# Redesigning a nanobody against a Lawsonella thioesterase

Target, a thioesterase from Lawsonella, residues numbered sequentially: MSPRAGNYSCELEIRWSDFDQLGEVTDTTYVELAREARLRFVKDTWIRRGFTAPPMVVRHLEVDYLKPLLFGMEKVKVELTVQAVTASSYTLRHELRDERGDVVAVVDSVLVAFDVDSRRQVELEPALQLMLTEYQAAADGEQ

Starting nanobody, also numbered sequentially along the chain shown: EVQLVESGGGVVQPGGSLRLSCVASRITYRLLQMAWYRQTPGNQRDWLATITIAGTAYYADSVKGRFTVSRDNAKNTVYLQMNSLRPEDTALYYCRDDVRRYWGQGTLVTVSS

Co-folded model of the target and the binder:
Amino acid sequence: MSPRAGNYSCELEIRWSDFDQLGEVTDTTYVELAREARLRFVKDTWIRRGFTAPPMVVRHLEVDYLKPLLFGMEKVKVELTVQAVTASSYTLRHELRDERGDVVAVVDSVLVAFDVDSRRQVELEPALQLMLTEYQAAADGEQ
Amino acid sequence: EVQLVESGGGVVQPGGSLRLSCVASRITYRLLQMAWYRQTPGNQRDWLATITIAGTAYYADSVKGRFTVSRDNAKNTVYLQMNSLRPEDTALYYCRDDVRRYWGQGTLVTVSS
């Protein structure tokens, strides 16, 4: 019954400057919160294991805005799941939750490894691909 | 330009062991995240093992338990210890700098049947 999910989560502060004049977190702020969570994910999983993080760019971004984050809310929890890994990309799902645990937004990003000198998409090394699969949701309840 | 130089290849009987080494051609070139691959004629290079800067190791299923990747930072050298060698391990073995994407020239391992 308990599928093994390679979950990563972190908690981020919402800054008072993140709210618009209506007292809601602006739409671009959700993307920035997802980016911050991704940077922490890279630090806590990738860098801590000694991987050198290759330059990555977002090739595709989808956002589903479900509930507002309202003025007075101080923190958001971001749960990250690897949705897909290919030879040159991975897809990261960010579920943003308010302090009550409600999902307020879902951000999916496709990240591609990029070589700045050649200006081309490059491979993810096989060990990194393997590491990323540890954070995929288990499909059939394996642990 | 920097070249990665593999050594330690040779002829060994099945069940035998070899240790491969990988160094850089310039003393000032620090080995970072490094990997071992092998290639048989007409085929793509197959990934075998990776060792991170911190010394964490990852292995392909085909060699897990028989091969061990390690590093000696004082000697700026990465190793591949190959045990219980089989004829199918016969190949040209390469080290690769995964960060800078450089390949070595390869060292030949022959496991005689």
């Amino acid at each position: 019954m308990s599928p093994r999910a390679g979950n990563y989560s972190c908690e981020l502060e919402i800054r008072w400057s993140d709210f618009d004049q209506l007292g809601e977190v602006t739409d671009t702020t959700y993307v920035e919160l997802a980016r911050e969570a991704r940077l922490r994910f890279v630090k806590d999983t990738w860098i801590r294991r000694g991987f050198t993080a290759p330059p990555m760019v977002v090739r595709h971004l989808e956002v589903d805005y479900l509930k507002p984050l309202l003025f007075g809310m101080e923190k958001v929890k971001v749960e990250l799941t690897v949705q897909a890994v290919t030879a040159s990309s991975y897809t990261l799902r960010h579920e943003l939750r308010d302090e009550r645990g409600d999902v307020v937004a879902v951000v999916d990003s496709v990240l591609v490894a990029f070589d700045v000198d050649s200006r081309r998409q490059v491979e993810l090394e096989p060990a990194l691909q393997l590491m990323l699969t540890e954070y995929q949701a288990a499909a059939d309840g394996e642990q | 330009e920097v070249q990665l130089v593999e050594s330690g290849g040779g002829v060994v009987q099945p069940g035998g062991s070899l240790r491969l080494s990988c160094v850089a051609s310039r003393i000032t070139y620090r080995l970072l995240q490094m990997a071992w691959y092998r290639q048989t004629p007409g085929n793509q290079r197959d990934w075998l093992a990776t060792i991170t800067i911190a010394g964490t190791a990852y292995y392909a299923d085909s060699v897990k338990g028989r091969f061990t990747v390690s590093r000696d930072n004082a000697k700026n050298t990465v190793y591949l210890q190959m045990n219980s060698l089989r004829p199918e391990d016969t190949a040209l073995y390469y080290c690769r700098d995964d960060v800078r994407r450089y390949w070595g020239q390869g060292t030949l391992v022959t496991v005689s049947s």

All structures and binding effects described here were computed with a model; none were measured.

## 1. p.Thr56Tyr

The first round changed Thr56 in CDR2 of the nanobody, a residue that made only light contact with Arg49 of the target. Tyr put a large aromatic ring in place of a small polar side chain. The mutation was predicted to be strongly deleterious, and the starting design remained the running best. The model found no reliable placement for the variant, so there were no new contacts to read. Tyr's extra bulk may have been hard to accommodate here.

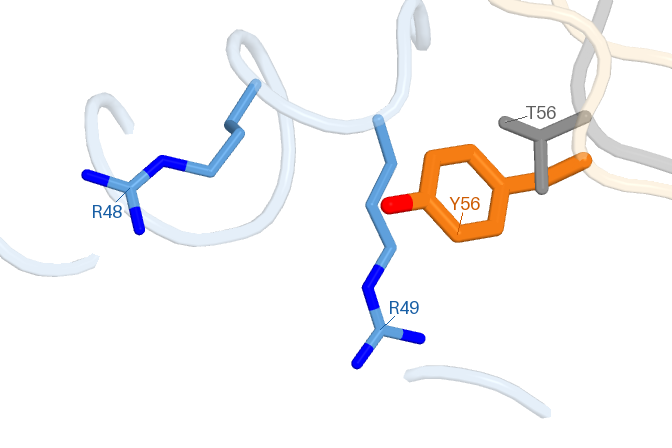
p.Thr56Tyr near target Arg48 and Arg49, with the old side chain in gray, the new one in orange and the target's residues in blue. Throughout, dashed lines are the polar contacts of just the one model drawn; the discussion ignores those that don't recur across predictions.

## 2. p.Tyr58Ser

Tyr58, also in CDR2, lay against a greasy patch of the target formed by Phe51, Ala127 and Leu130. This round replaced its ring with the small, polar side chain of Ser. Predicted affinity was far lower, and the mutation was dropped. Again the model gave no trustworthy pose. A likely reason is that Ser is too small and too polar to cover a hydrophobic patch.

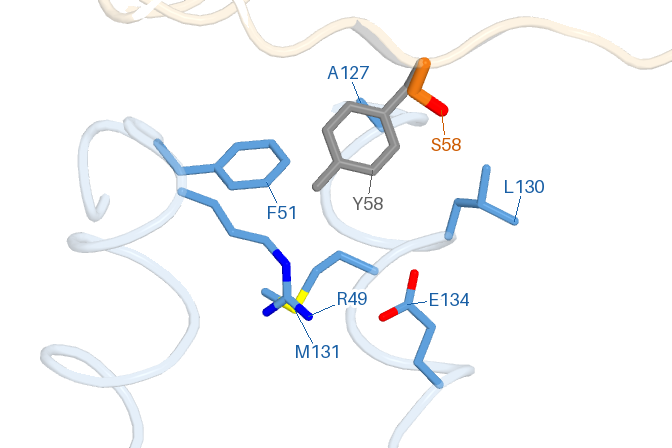
p.Tyr58Ser laid onto the earlier design's pose, with target Arg49, Phe51, Ala127, Leu130, Met131 and Glu134.

## 3. p.Ala54Lys

Ala54 of CDR2 lightly touched target Arg49 and Gly50. The mutation to Lys introduced a long, positively charged side chain. Predicted binding was stronger, and the variant became the running best. Lys54 now lay along Arg49 and Gly50, and its side chain hydrogen-bonded to the backbone of target Ile47. Elsewhere, the nanobody's Tyr58 gained a hydrogen bond to Arg49. The longer side chain probably helped by reaching target backbone that Ala could not.

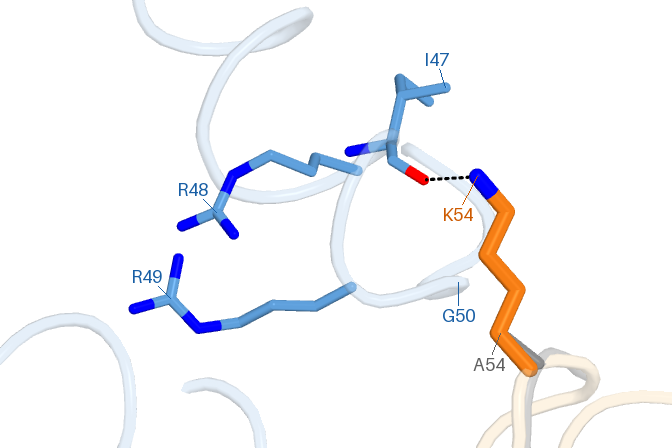
p.Ala54Lys with target Ile47, Arg48, Arg49 and Gly50.

## 4. p.Lys54Asn with p.Tyr58Met

This round changed two CDR2 residues at once. Lys54 had the contacts just described, while Tyr58 hydrogen-bonded to target Arg49 and covered Phe51, Ala127, Leu130 and Met131. Together the mutations were predicted to be neutral, so the running best stayed in place. Asn54 kept only a light contact with Gly50. Met58 lost the hydrogen bond but still covered all four hydrophobic residues, which may have limited the damage. The nanobody's Tyr37 gained contact with Pro126, while Gln33 lost a hydrogen bond to Glu125 and Thr52 lost its contacts with Arg49. The separate effects of the two mutations cannot be told apart.

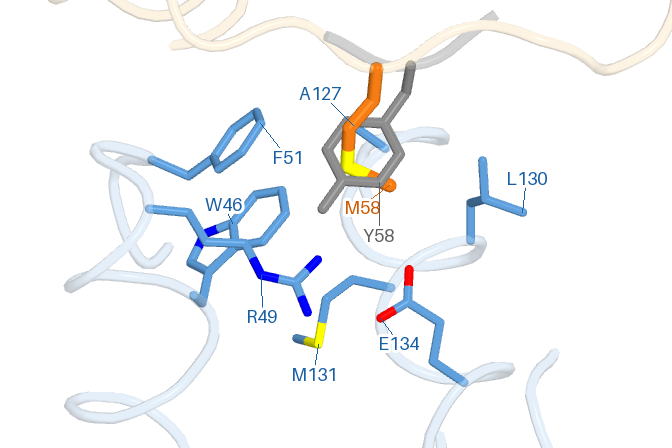
p.Tyr58Met with target Trp46, Arg49, Phe51, Ala127, Leu130, Met131 and Glu134.

## 5. p.Tyr58Phe with p.Asp98Thr

From the same running best, one mutation removed the hydroxyl of Tyr58, which hydrogen-bonded to target Arg49. The other replaced Asp98 in CDR3, a negative residue close to the target's negative Glu125, with uncharged Thr. Predicted affinity was higher, and both changes were carried forward. Phe58 kept its packing against Ala127, Leu130 and Met131, and Thr98 rested against Glu125. Gln33 gained contact with the target's Thr52, although Lys54 lost its hydrogen bond to Ile47 and its packing against Arg49. Relief of the repulsion between Asp98 and Glu125 is a plausible contributor, but the pair was not tested separately.

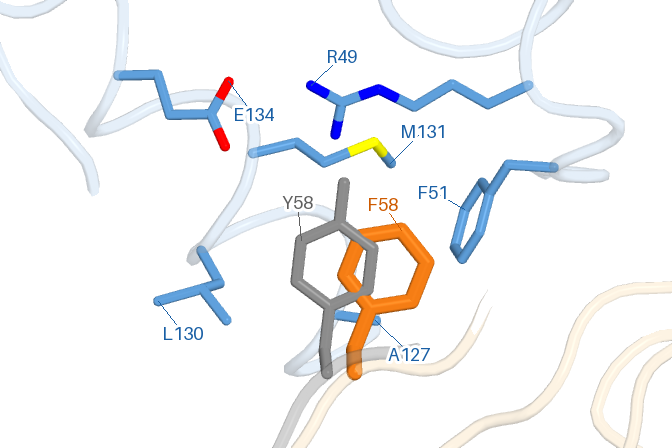
p.Tyr58Phe with target Arg49, Phe51, Ala127, Leu130, Met131 and Glu134.

## 6. p.Thr52Ser

The nanobody's own Thr52, in CDR2, sat against Gly50 and Phe51 of the target. Ser keeps the hydroxyl but lacks the methyl group. The mutation was predicted to be beneficial and joined the running best. Ser52 held both contacts, and its side chain hydrogen-bonded to the backbone of target Arg49. Around it, Ile53 formed a backbone-to-backbone hydrogen bond with Gly50 and Trp47 gained contact with Leu130, while Gln33 lost its packing against the target's Thr52. The smaller side chain may simply have fitted this tight spot more easily.

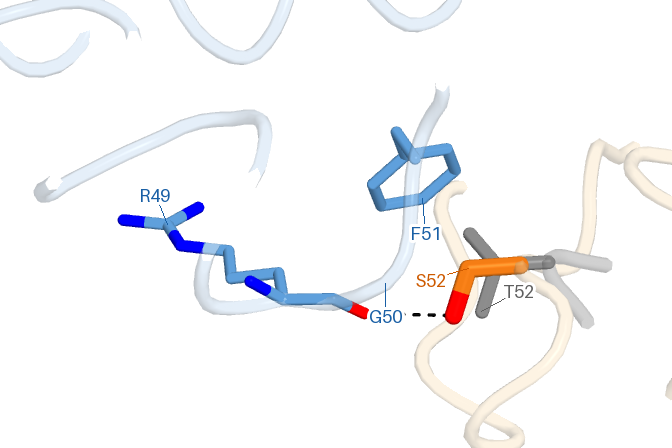
p.Thr52Ser with target Arg49, Gly50 and Phe51.

## 7. p.Gln33Phe

Gln33 in CDR1 packed against target Phe51 and used its side chain to hydrogen-bond with Glu125 and with the backbone of Thr52. Phe offered an aromatic ring instead. Predicted binding was much weaker, and the running best did not change. No dependable pose emerged for the variant. Phe cannot make side-chain hydrogen bonds of the kind Gln33 made, which is one likely cause.

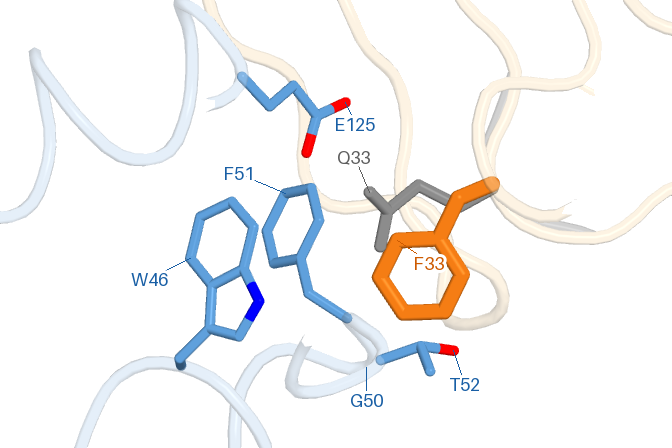
p.Gln33Phe laid onto the earlier design's pose, with target Trp46, Gly50, Phe51, Thr52 and Glu125.

## 8. p.Phe58Gln

By this round Phe58 was packed against Phe51, Ala127, Leu130 and Met131 of the target. Gln is long enough to reach some of that surface, but it is polar. The mutation was predicted to be strongly deleterious and was not kept. Gln58 touched only Ala127 and Leu130. Ile53 lost its contacts with Gly50, and Lys54 lost a hydrogen bond to the backbone of Arg48, though Thr50 gained contact with Phe51. A polar side chain was probably a poor match for this hydrophobic patch.

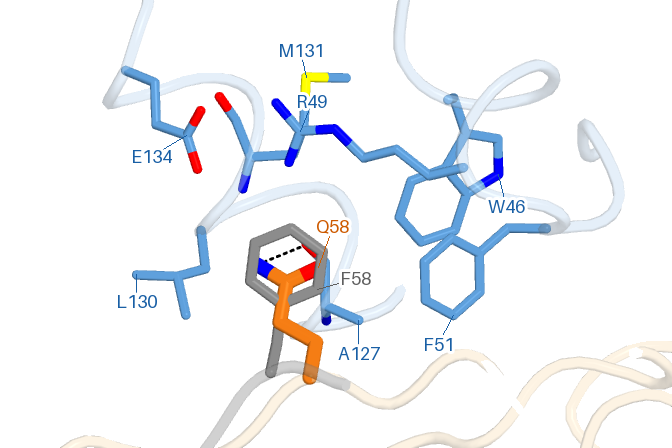
p.Phe58Gln with target Trp46, Arg49, Phe51, Ala127, Leu130, Met131 and Glu134.

## 9. p.Arg101Gly

Arg101 in CDR3 formed a salt bridge with target Asp115 and packed against Val122. Gly removed the whole side chain. The mutation was predicted to be neutral, and the running best was retained. Gly101 had no steady contact with the target, and Gln33 also lost its hydrogen bond to Glu125. The contacts alone would suggest a loss, so they do not explain this result. The salt bridge may have added little overall.

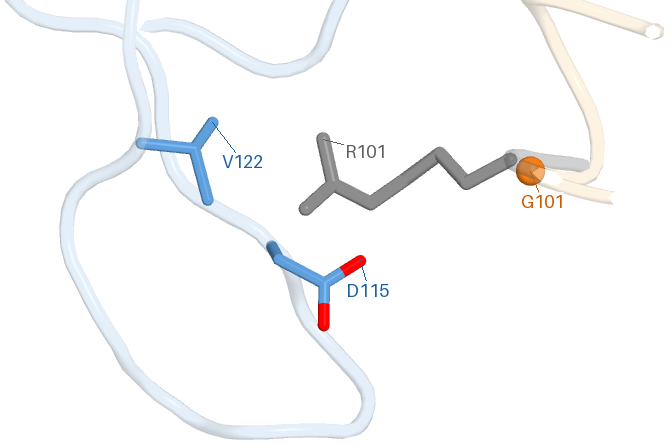
p.Arg101Gly with target Asp115 and Val122.

## 10. p.Gln33Lys with p.Phe58Met

This pair gave position 33 a positive charge, in place of a Gln that hydrogen-bonded to Glu125 and to the backbone of the target's Thr52. It also exchanged the ring of Phe58, packed against Phe51, Ala127, Leu130 and Met131, for a flexible hydrophobic chain. Predicted affinity was far lower, and neither change was adopted. The model could not place the variant reliably. Met58 had appeared in an earlier neutral pair, which casts some suspicion on Lys33, but the designs differed and the contacts do not settle the matter.

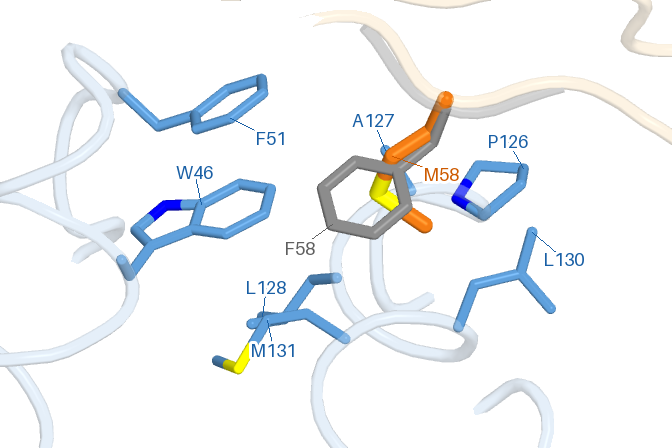
p.Phe58Met laid onto the earlier design's pose, with target Trp46, Phe51, Pro126, Ala127, Leu128, Leu130 and Met131.

## 11. p.Gln33Glu with p.Ser52Gln

Here Gln33, with the same contacts as before, became negatively charged Glu. Ser52, which touched Gly50 and Phe51 and hydrogen-bonded to the backbone of Arg49, became the larger Gln. The pair was predicted to be strongly deleterious, leaving the running best as it was. With no confident placement, the cause stayed open. The added bulk at position 52 is one candidate, but neither mutation was isolated.

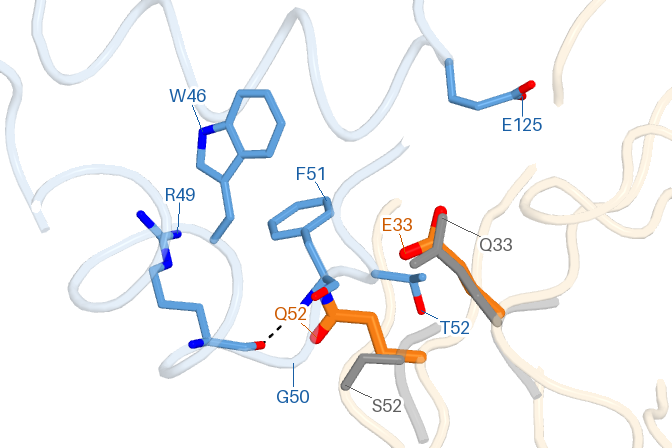
p.Ser52Gln and p.Gln33Glu with target Trp46, Arg49, Gly50, Phe51, Thr52 and Glu125.

## 12. p.Phe58Tyr with p.Arg101Leu

One mutation restored the hydroxyl at position 58, where Phe covered the hydrophobic patch. The other replaced Arg101, with its salt bridge to Asp115 and packing against Val122, with uncharged Leu. Predicted binding was essentially unchanged, and the running best stood. Tyr58 kept all of Phe's packing and added hydrogen bonds to Arg49 and Glu134, while Thr50 gained one to Glu125. Leu101 had no steady contact. Gains at one site may have offset losses at the other.

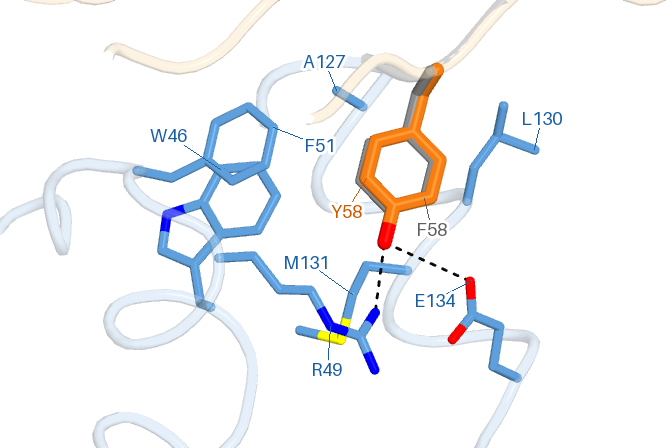
p.Phe58Tyr with target Trp46, Arg49, Phe51, Ala127, Leu130, Met131 and Glu134.

## 13. p.Gln33Asp with p.Arg96Tyr

Gln33 still packed against Phe51 and hydrogen-bonded to Glu125 and the backbone of the target's Thr52. Asp is shorter and negatively charged. In CDR3, Arg96 had no steady contact with the target, and Tyr replaced it. The pair was predicted to be beneficial and became the running best. Asp33 gave up the bond to Glu125, but hydrogen-bonded to both the backbone and the side chain of Thr52 and packed against Phe51 and Thr52. Tyr96 touched Glu125 only lightly. The closer engagement of Thr52 may have helped, though the two contributions remain unseparated.

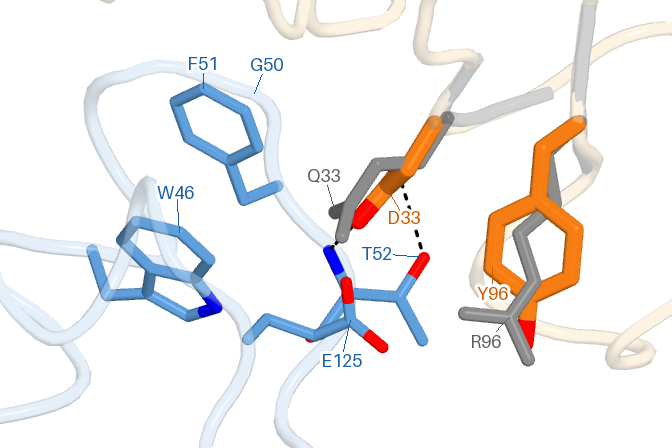
p.Gln33Asp and p.Arg96Tyr with target Trp46, Gly50, Phe51, Thr52 and Glu125.

## 14. p.Ser52Ile with p.Phe58Val

Ser52 contacted Gly50 and Phe51 and hydrogen-bonded to the backbone of Arg49, and Phe58 covered its usual patch. The round put branched hydrophobic side chains at both positions. Predicted affinity fell steeply, and the pair was rejected. No reliable pose was obtained. Ile cannot replace the hydrogen bond from Ser, and Val is much smaller than Phe, so either change could be responsible.

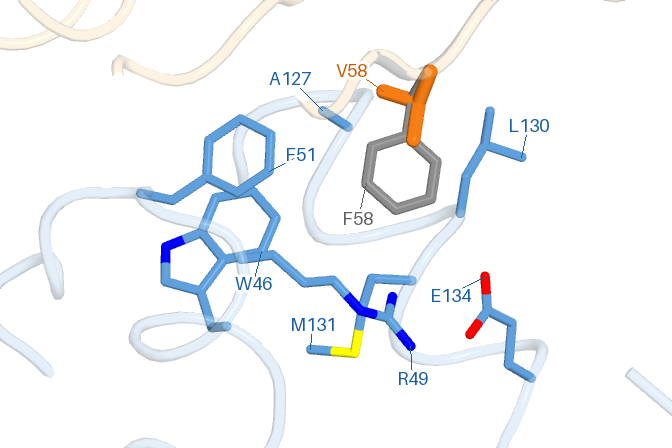
p.Phe58Val laid onto the earlier design's pose, with target Trp46, Arg49, Phe51, Ala127, Leu130, Met131 and Glu134.

## 15. p.Ile51Tyr

Ile51 in CDR2 brushed against target Phe51. Tyr brought a larger ring and a hydroxyl. Predicted binding was weaker, and the mutation was not kept. Tyr51 made the same slight contact, but Ile53 lost its backbone hydrogen bond with Gly50 and Lys54 lost its bond to the backbone of Arg48. The bulkier residue may have disturbed its neighbors in the loop.

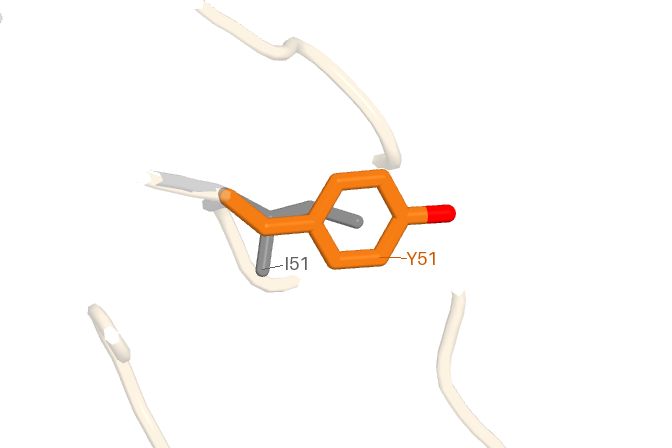
p.Ile51Tyr, with no target residue close enough to be drawn.

## The final design

The overall best was the design from round 13, carrying Asp33, Ser52, Lys54, Phe58, Tyr96 and Thr98. Its predicted affinity was far higher than that of the starting nanobody.

Final nanobody: EVQLVESGGGVVQPGGSLRLSCVASRITYRLLDMAWYRQTPGNQRDWLATISIKGTAFYADSVKGRFTVSRDNAKNTVYLQMNSLRPEDTALYYCYDTVRRYWGQGTLVTVSS

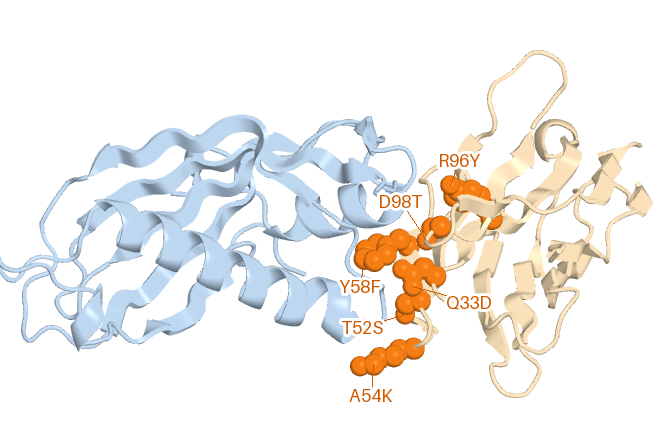
The whole final complex, with the target in pale blue, the nanobody in pale orange and the side chains that differ from the start as orange spheres.

## What this target wants from a binder

The predictions favored a CDR2-centered interface. Position 58 needs a large hydrophobic side chain, preferably aromatic, against target Phe51, Ala127, Leu130 and Met131. Ser and Gln failed there alone, while Met had mixed results in pairs. Position 52 favors a small side chain with a hydroxyl, and Ser beat Thr. Larger replacements failed, though only in pairs. At position 54, Lys outperformed Ala by reaching the target's backbone.

Position 33 suits a compact polar residue that can hydrogen-bond to the target's Thr52. Asp was favored, but arrived with Tyr96; Phe failed alone, and Lys and Glu failed in pairs. Near Glu125, uncharged Thr98 looks preferable to Asp, with the caveat that it was tested alongside Phe58. Arg101 seems dispensable. Bulky Tyr is best avoided at positions 51 and 56.